The binder covered a long, largely helical surface of the bacterial nucleoid-associated protein Desti_5033, made of a strip of nonpolar side chains and glutamines, an adjoining charged patch and a C-terminal loop. Nothing here was measured: all structures and outcomes were computed predictions.

Target sequence: MFGMKDLIQQAQGLQAKLKDIQDDLAQKTVTGSAGGDMVIVEVSGSQEIISIKIEKELIDPNEMEFLQDLIVAATNDALKKSRDLLAEEMAKATGGLKIPGLF

Starting binder, 82 residues: NGGKPFSKEQIKRIKKLIKKLAKYAKKFAKTFAKYLANVIEGMIEETPSVKQQRKNYIADLFFYLVDMVNTLVELLLVIAED

Predicted starting complex, target first:
């Protein structure tokens, strides 16, 4: 029979499983790059940008749009890898259950 | 709350949590519809762009679910407070 205490326990159980996934993700990082590693972006498994490294030779006021494009490309590359990492962690936490269209 | 009336502070907190839960549930539902549409699109033609978009939706769904569950647990504990 479904009661308030049972509902709380079920919700807390799901909360704990999600926290385990988040904790695993938070300890992992991925990098994306563009322009032959002239821009390198590091992102956490929880999709937070940790750092951006830019080669000094890219710093040119006359080439600002090129630099911006490389930063965007490297950031998007890092975020793509971070989402792949999330998919791997979800598969691990569910015991290998396939999510439609994920893999 | 075992039949006791909720305080003004508890009622204010409960209303805030319900609004927060509804916000995340709405975002989840909208993103889930986009995910399903993307799955169908992939059944017709699975491009790298369609596949990446699906991964983006799954990531969004996961974090909305985290927010929903955290909010739900907080709400239930407030309601169940002696």
């Amino acid at each position: 029979m479904f009661g308030m205490k049972d509902l709380i326990q079920q919700a807390q159980g799901l909360q704990a499983k999600l926290k385990d996934i988040q904790d695993d993700l938070a300890q992992k990082t991925v990098t994306g790059s563009a322009g032959g590693d002239m821009v390198i972006v590091e992102v956490s498994g929880s999709q937070e940008i940790i750092s951006i490294k830019i080669e000094k030779e890219l710093i040119d006021p006359n080439e600002m749009e090129f630099l911006q494009d490389l930063i965007v490309a490297a950031t998007n590359d890092a975020l793509k890898k971070s989402r792949d990492l999330l998919a791997e962690e979800m598969a691990k936490a569910t015991g290998g259950l396939k999510i439609p269209g994920l893999f | 709350n075992g039949g006791k009336p909720f305080s003004k502070e508890q009622i204010k907190r409960i209303k805030k949590l319900i609004k927060k839960l509804a916000k995340y549930a709405k975002k989840f539902a909208k993103t889930f519809a986009k995910y399903l549409a993307n799955v169908i699109e992939g059944m017709i033609e699975e491009t790298p762009s369609v596949k990446q978009q699906r991964k983006n939706y799954i990531a969004d769904l996961f974090f909305y679910l985290v927010d929903m569950v955290n909010t739900l647990v907080e709400l239930l504990l407030v309601i169940a407070e002696d």

The binder's second helix supplied nearly all the contacts. Its residues 52 to 59 faced the target's K80, R83, D84 and terminal loop, F62 sat among the target's L18, I21, L86 and M90, and residues 65 to 76 followed the strip from L18 back to L7. Each step made substitutions in the reference, the best binder so far, and was compared with it.

## Step 1

R54H+A59T+N70H scored below the reference. The binder's R54 had hydrogen-bonded to the backbone of target G101, whereas the shorter histidine only grazed target F103. T59 shifted from target R83 to L86, and H70 kept the hydrogen bond to target Q15. Losing the hold on the loop may have mattered.

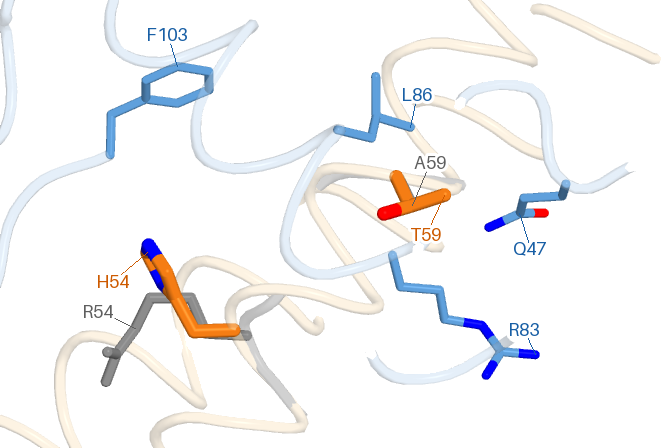
R54H and A59T near target R83, L86 and F103, with the old binder overlaid on the new pose, old side chains gray, new ones orange and target residues blue. The close-ups each come from a single predicted structure, whose polar contacts are dashed; the text goes by what most predictions agree on, which may be fewer bonds.

## Step 2

The calculation disfavored L72V+V73T. Valine at 72 gave up a marginal contact with target A11. The binder's V73 had packed against target A11, Q12 and Q15, while threonine, similar in shape but more polar, kept only Q15. Both substitutions thinned the packing, and their effects could not be separated.

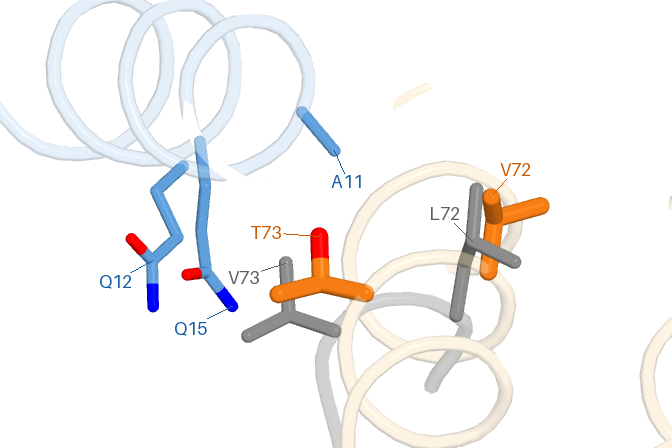
V73T and L72V beside target A11, Q12 and Q15.

## Step 3

S49E+F63Y scored about level with the reference and was not kept. Position 49 made no lasting target contact with either side chain. Tyrosine at 63 stayed against target Q47 and exchanged S46 for L86, suggesting room for an added hydroxyl. Nearby, the binder's K55 lost its salt bridge to target D84, while Q52 gained a hydrogen bond to that residue.

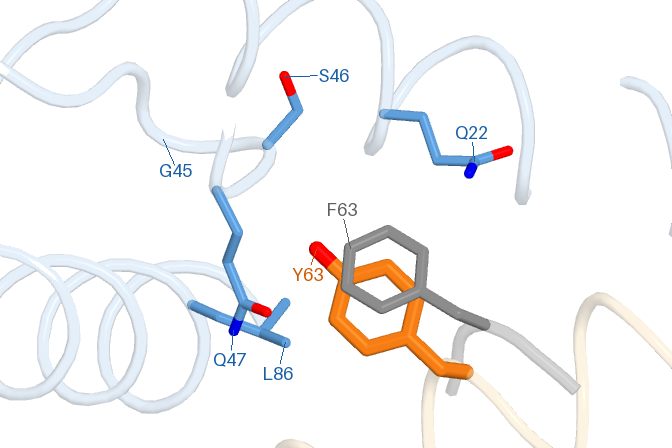
F63Y with target S46, Q47 and L86.

## Step 4

V66L+L76V+I79W was strongly disfavored. Leucine at 66 met target L18 and Q22, as valine had. Shortening residue 76 kept target I8 but lost L7, and the bulky W79 found no stable partner where isoleucine had brushed target M4. The binder's F62 also lost target Q22. These modest changes did not fully explain so large a drop.

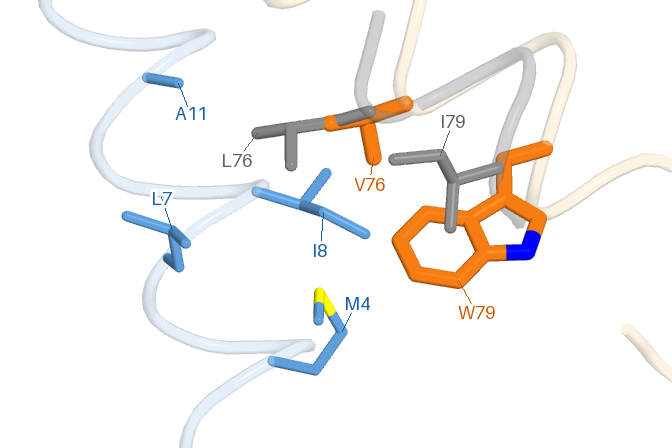
L76V and I79W near target M4, L7 and I8.

## Step 5

A59K+F62I scored far below the reference, and the complex could not be modelled with confidence. The binder's A59 had lain against target R83, so lysine would bring a long, positive side chain close to another positive charge. Isoleucine removed the ring that had spanned target L18, I21, Q22, L86 and M90. Either could have disrupted the fit.

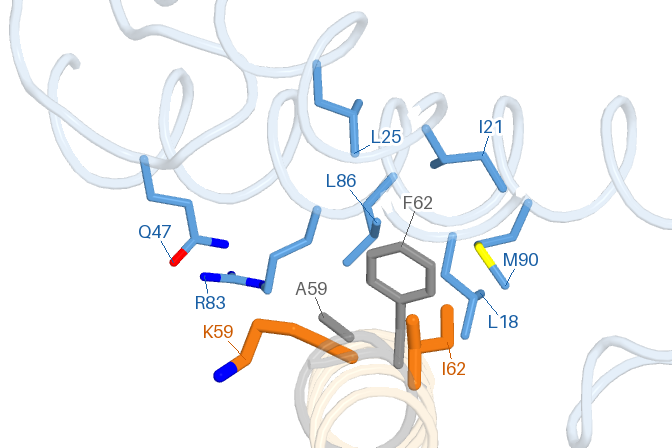
F62I and A59K with target L18, I21, R83, L86 and M90.

## Step 6

I58M+F62I was disfavored by the calculation. I62 retained target L86 and M90 but no longer reached L18, I21 or Q22. The flexible M58 lost isoleucine's packing against target M90, I99 and L102, and the binder's R54 and L65 lost contacts too. The aromatic ring seemed better suited to bridging the two sides of this nonpolar site.

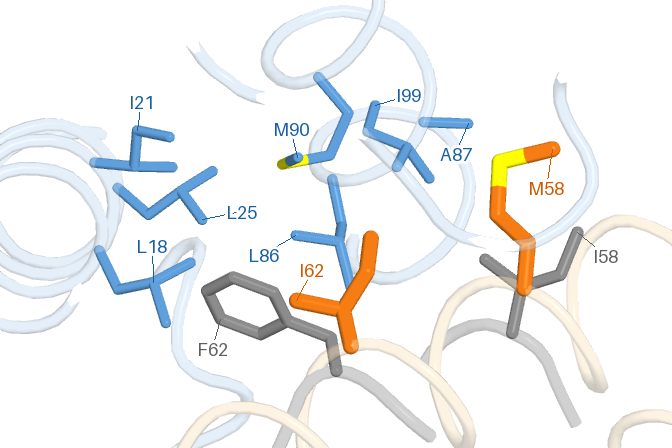
F62I and I58M among target L18, I21, L86, M90 and I99.

## Step 7

With L65K+N70L+A80Y, the design fell far below the reference and had no reliable predicted arrangement. The substitutions put a charge where leucine had covered target L18, removed the amide that bonded to target Q15, and added a large ring where alanine had skimmed target M4 and I8. Each was a plausible liability.

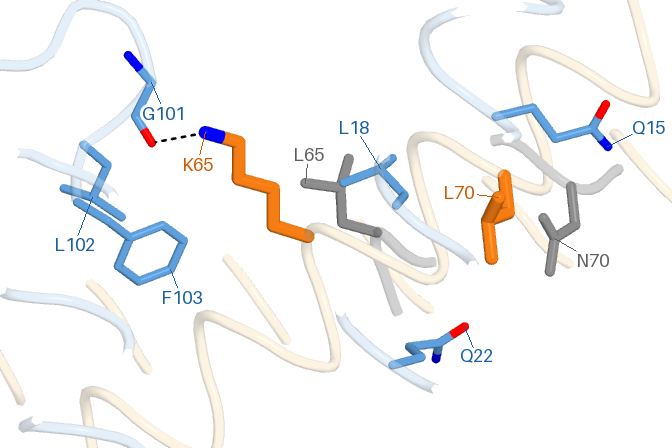
N70L and L65K near target Q15, L18 and Q22.

## Step 8

The calculation strongly disfavored N56E+V73N. E56 still lay against target R83 but, despite its complementary charge, lost the hydrogen bond asparagine had made. N73 gained a hydrogen bond to target Q15 while giving up valine's packing on A11 and Q12. The new polar contact apparently did not make up for the losses.

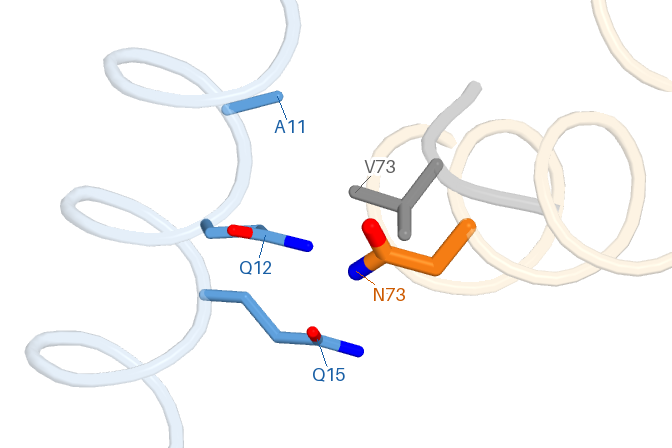
V73N beside target A11, Q12 and Q15.

## Step 9

V66W+L76V scored below the reference. Tryptophan spread over target Q15, L18 and K19 but left Q22, while V76 this time touched target M4, L7 and I8. Farther along, the binder's Q52 gained hydrogen bonds to target K80 and D84, but R54 let go of target G101 and K55 lost its salt bridge. The large ring may have shifted the helix.

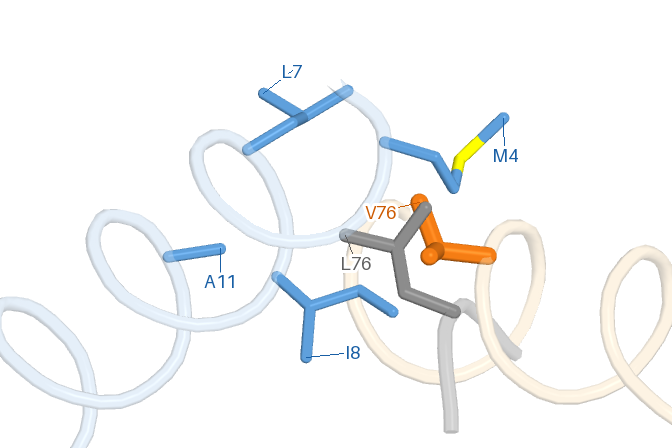
L76V against target M4, L7 and I8.

## Step 10

R54K+V69F+L72F was disfavored. Lysine stayed against target G101 without arginine's backbone hydrogen bond. F69 added target A11 to valine's contacts with L14, Q15 and L18, but F72 made no persistent contact, and the binder's V73 lost target Q12. Extra aromatic bulk along the strip brought no net benefit in this combination.

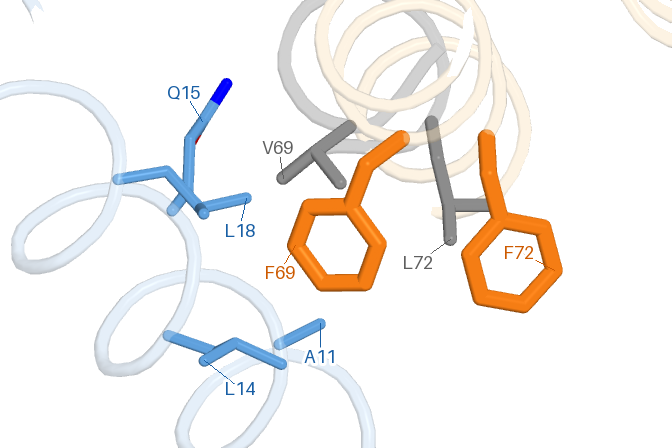
V69F and L72F near target A11, L14, Q15 and L18.

## Step 11

V73D+I79T scored far below the reference, leaving the binder's placement uncertain. I79 had only brushed target M4, whereas V73 had nestled among target A11, Q12 and Q15. Burying a carboxylate there would mean stripping away its water, which made V73D the likelier cause.

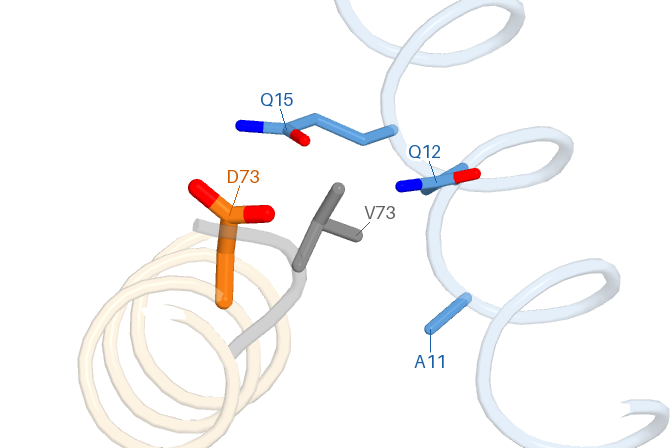
V73D with target A11, Q12 and Q15.

## Step 12

K55N+V73T left the ranking essentially unchanged, and the reference stayed. Asparagine replaced the salt bridge to target D84 with a hydrogen bond and packed on target A87, so a positive charge at 55 appeared dispensable. T73 again touched only target Q15. The binder's Y35 and R54 lost their bonds to the target loop, perhaps offset by new packing from F32, I58 and A59.

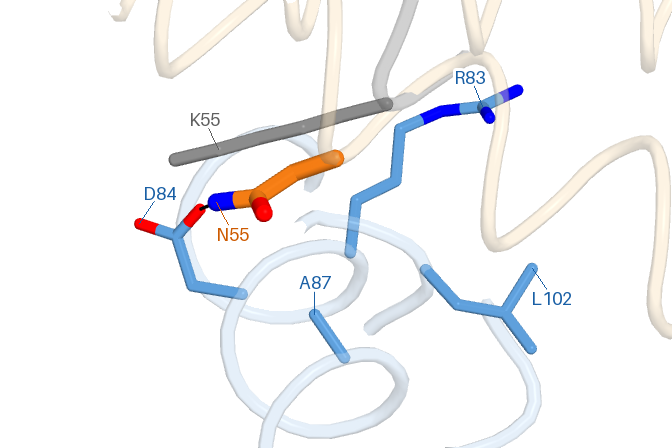
K55N near target D84, A87 and L102.

## Step 13

K55Y+V66Q+V73N was heavily disfavored, and no trustworthy complex emerged. Tyrosine replaced the lysine that had paired with target D84, and polar amides replaced the valines over target L18 and A11. Both designs carrying V73N thus fared very poorly, although neither isolated it.

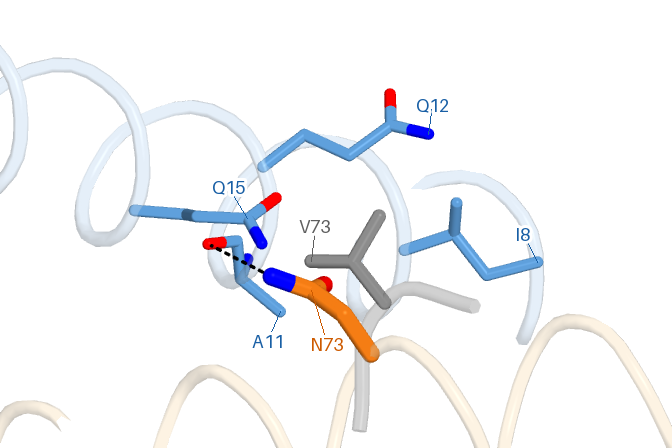
V73N near target I8, A11, Q12 and Q15.

## Step 14

S49E+K55H scored above the reference and replaced it. In place of lysine's salt bridge, H55 hydrogen-bonded to target D84 and packed against D84 and A87. The binder's I58 also reached target A87, and Y35 bonded to the backbone of target L102. E49 remained away from the target and had been part of the neutral step 3, so the histidine, a compact ring able to both bond and pack, probably contributed more.

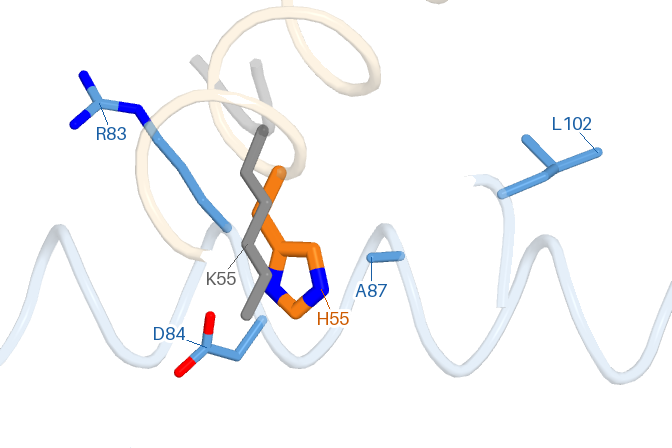
K55H beside target D84, A87 and L102.

## Step 15

V66I+N70D+E74L was favored by the calculation and became the reference, carrying S49E+K55H with it. I66 covered target L18 and Q22 with an extra methyl group while retaining valine's branching next to the backbone. D70 kept the hydrogen bond to target Q15, and position 74 had no regular target contact before or after. Elsewhere, the binder's F62 gained target L25, V39 gained G101 and R54 gained F103. The helix may have seated more closely, but no single substitution could be credited.

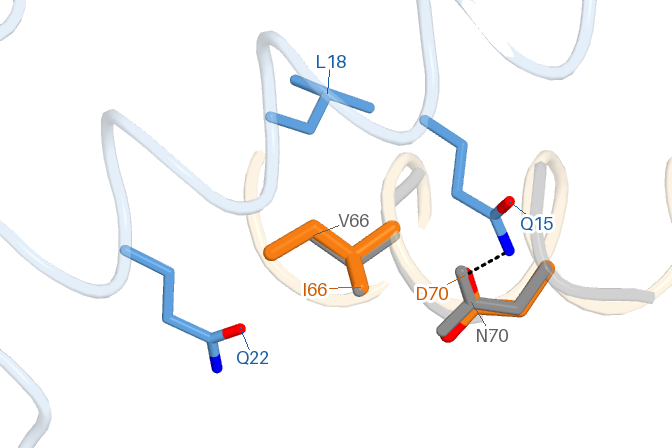
V66I and N70D against target Q15, L18 and Q22.

## Step 16

Q52E+I79T scored much the same as the reference and was not adopted. E52 packed against target K80 as glutamine had, with no salt bridge appearing, and T79 skimmed target M4 as isoleucine had. This tolerance of threonine supported the inference that V73D had done the damage in step 11.

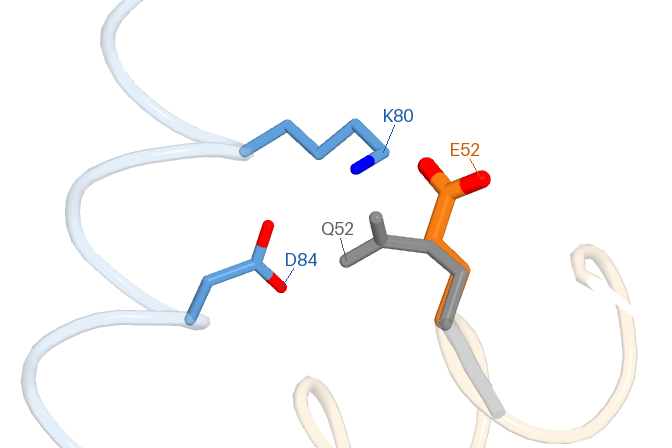
Q52E near target K80 and D84.

## Step 17

The calculation placed Q52L+V69I+I79V far below the reference. All the substituted residues kept their partners: target K80 for L52, target L14, Q15 and L18 for I69, and marginally target M4 for V79. However, the binder's V39 lost target L102, and R54 lost its hydrogen bond and packing with target G101. The local contacts did not explain why the loop loosened.

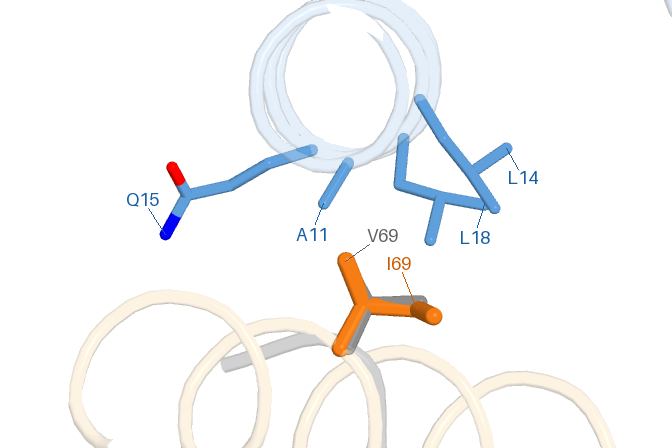
V69I with target L14, Q15 and L18.

## Step 18

F63D+I66V was disfavored. The binder's F63 had packed on target L86, and the small, charged aspartate made no lasting contact. Returning to valine at 66 preserved the contacts with target L18 and Q22, but the binder's V39, R54 and I58 all lost packing on the target loop. Removing the ring was a plausible cause, though the reversion may have contributed.

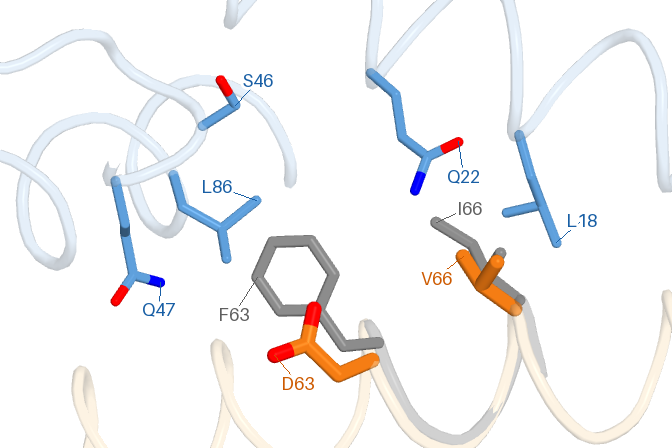
I66V and F63D near target L18, Q22, Q47 and L86.

## The resulting design

The best design came from step 15 and carried S49E+K55H+V66I+N70D+E74L. It scored far above the starting binder, with a confidently predicted interface.

Final binder: NGGKPFSKEQIKRIKKLIKKLAKYAKKFAKTFAKYLANVIEGMIEETPEVKQQRHNYIADLFFYLIDMVDTLVLLLLVIAED

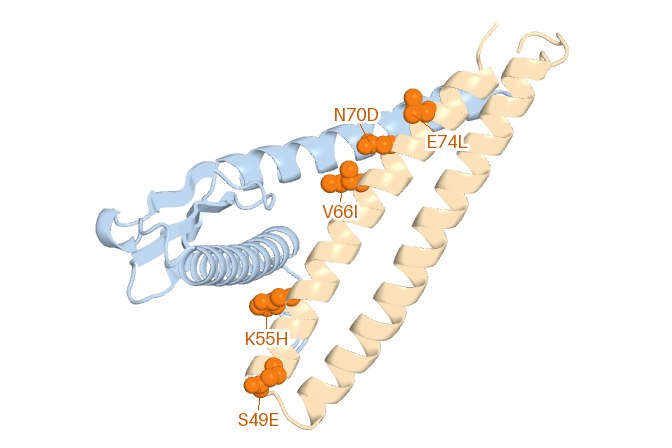
The whole final complex, with the target pale blue, the binder pale orange and side chains that differ from the start as orange spheres.

Along the target's strip from L7 to L25, the predictions favored medium-sized nonpolar binder residues: L65, I66, V69, V73 and L76. At the center they favored F62, bridging target I21 and L25 to L86 and M90, supported by I58, a small A59 and an aromatic residue at 63.

The favored polar contacts joined binder H55 to target D84, binder D70 to target Q15, and binder R54 and Y35 to the backbone of the target's terminal loop.

Because substitutions were always combined, the cautions apply to patterns. The predictions disfavored designs with asparagine or aspartate at binder position 73, a smaller residue at 62 or 76, or a replacement for R54, as well as those placing charges on nonpolar contacts or large rings along the strip.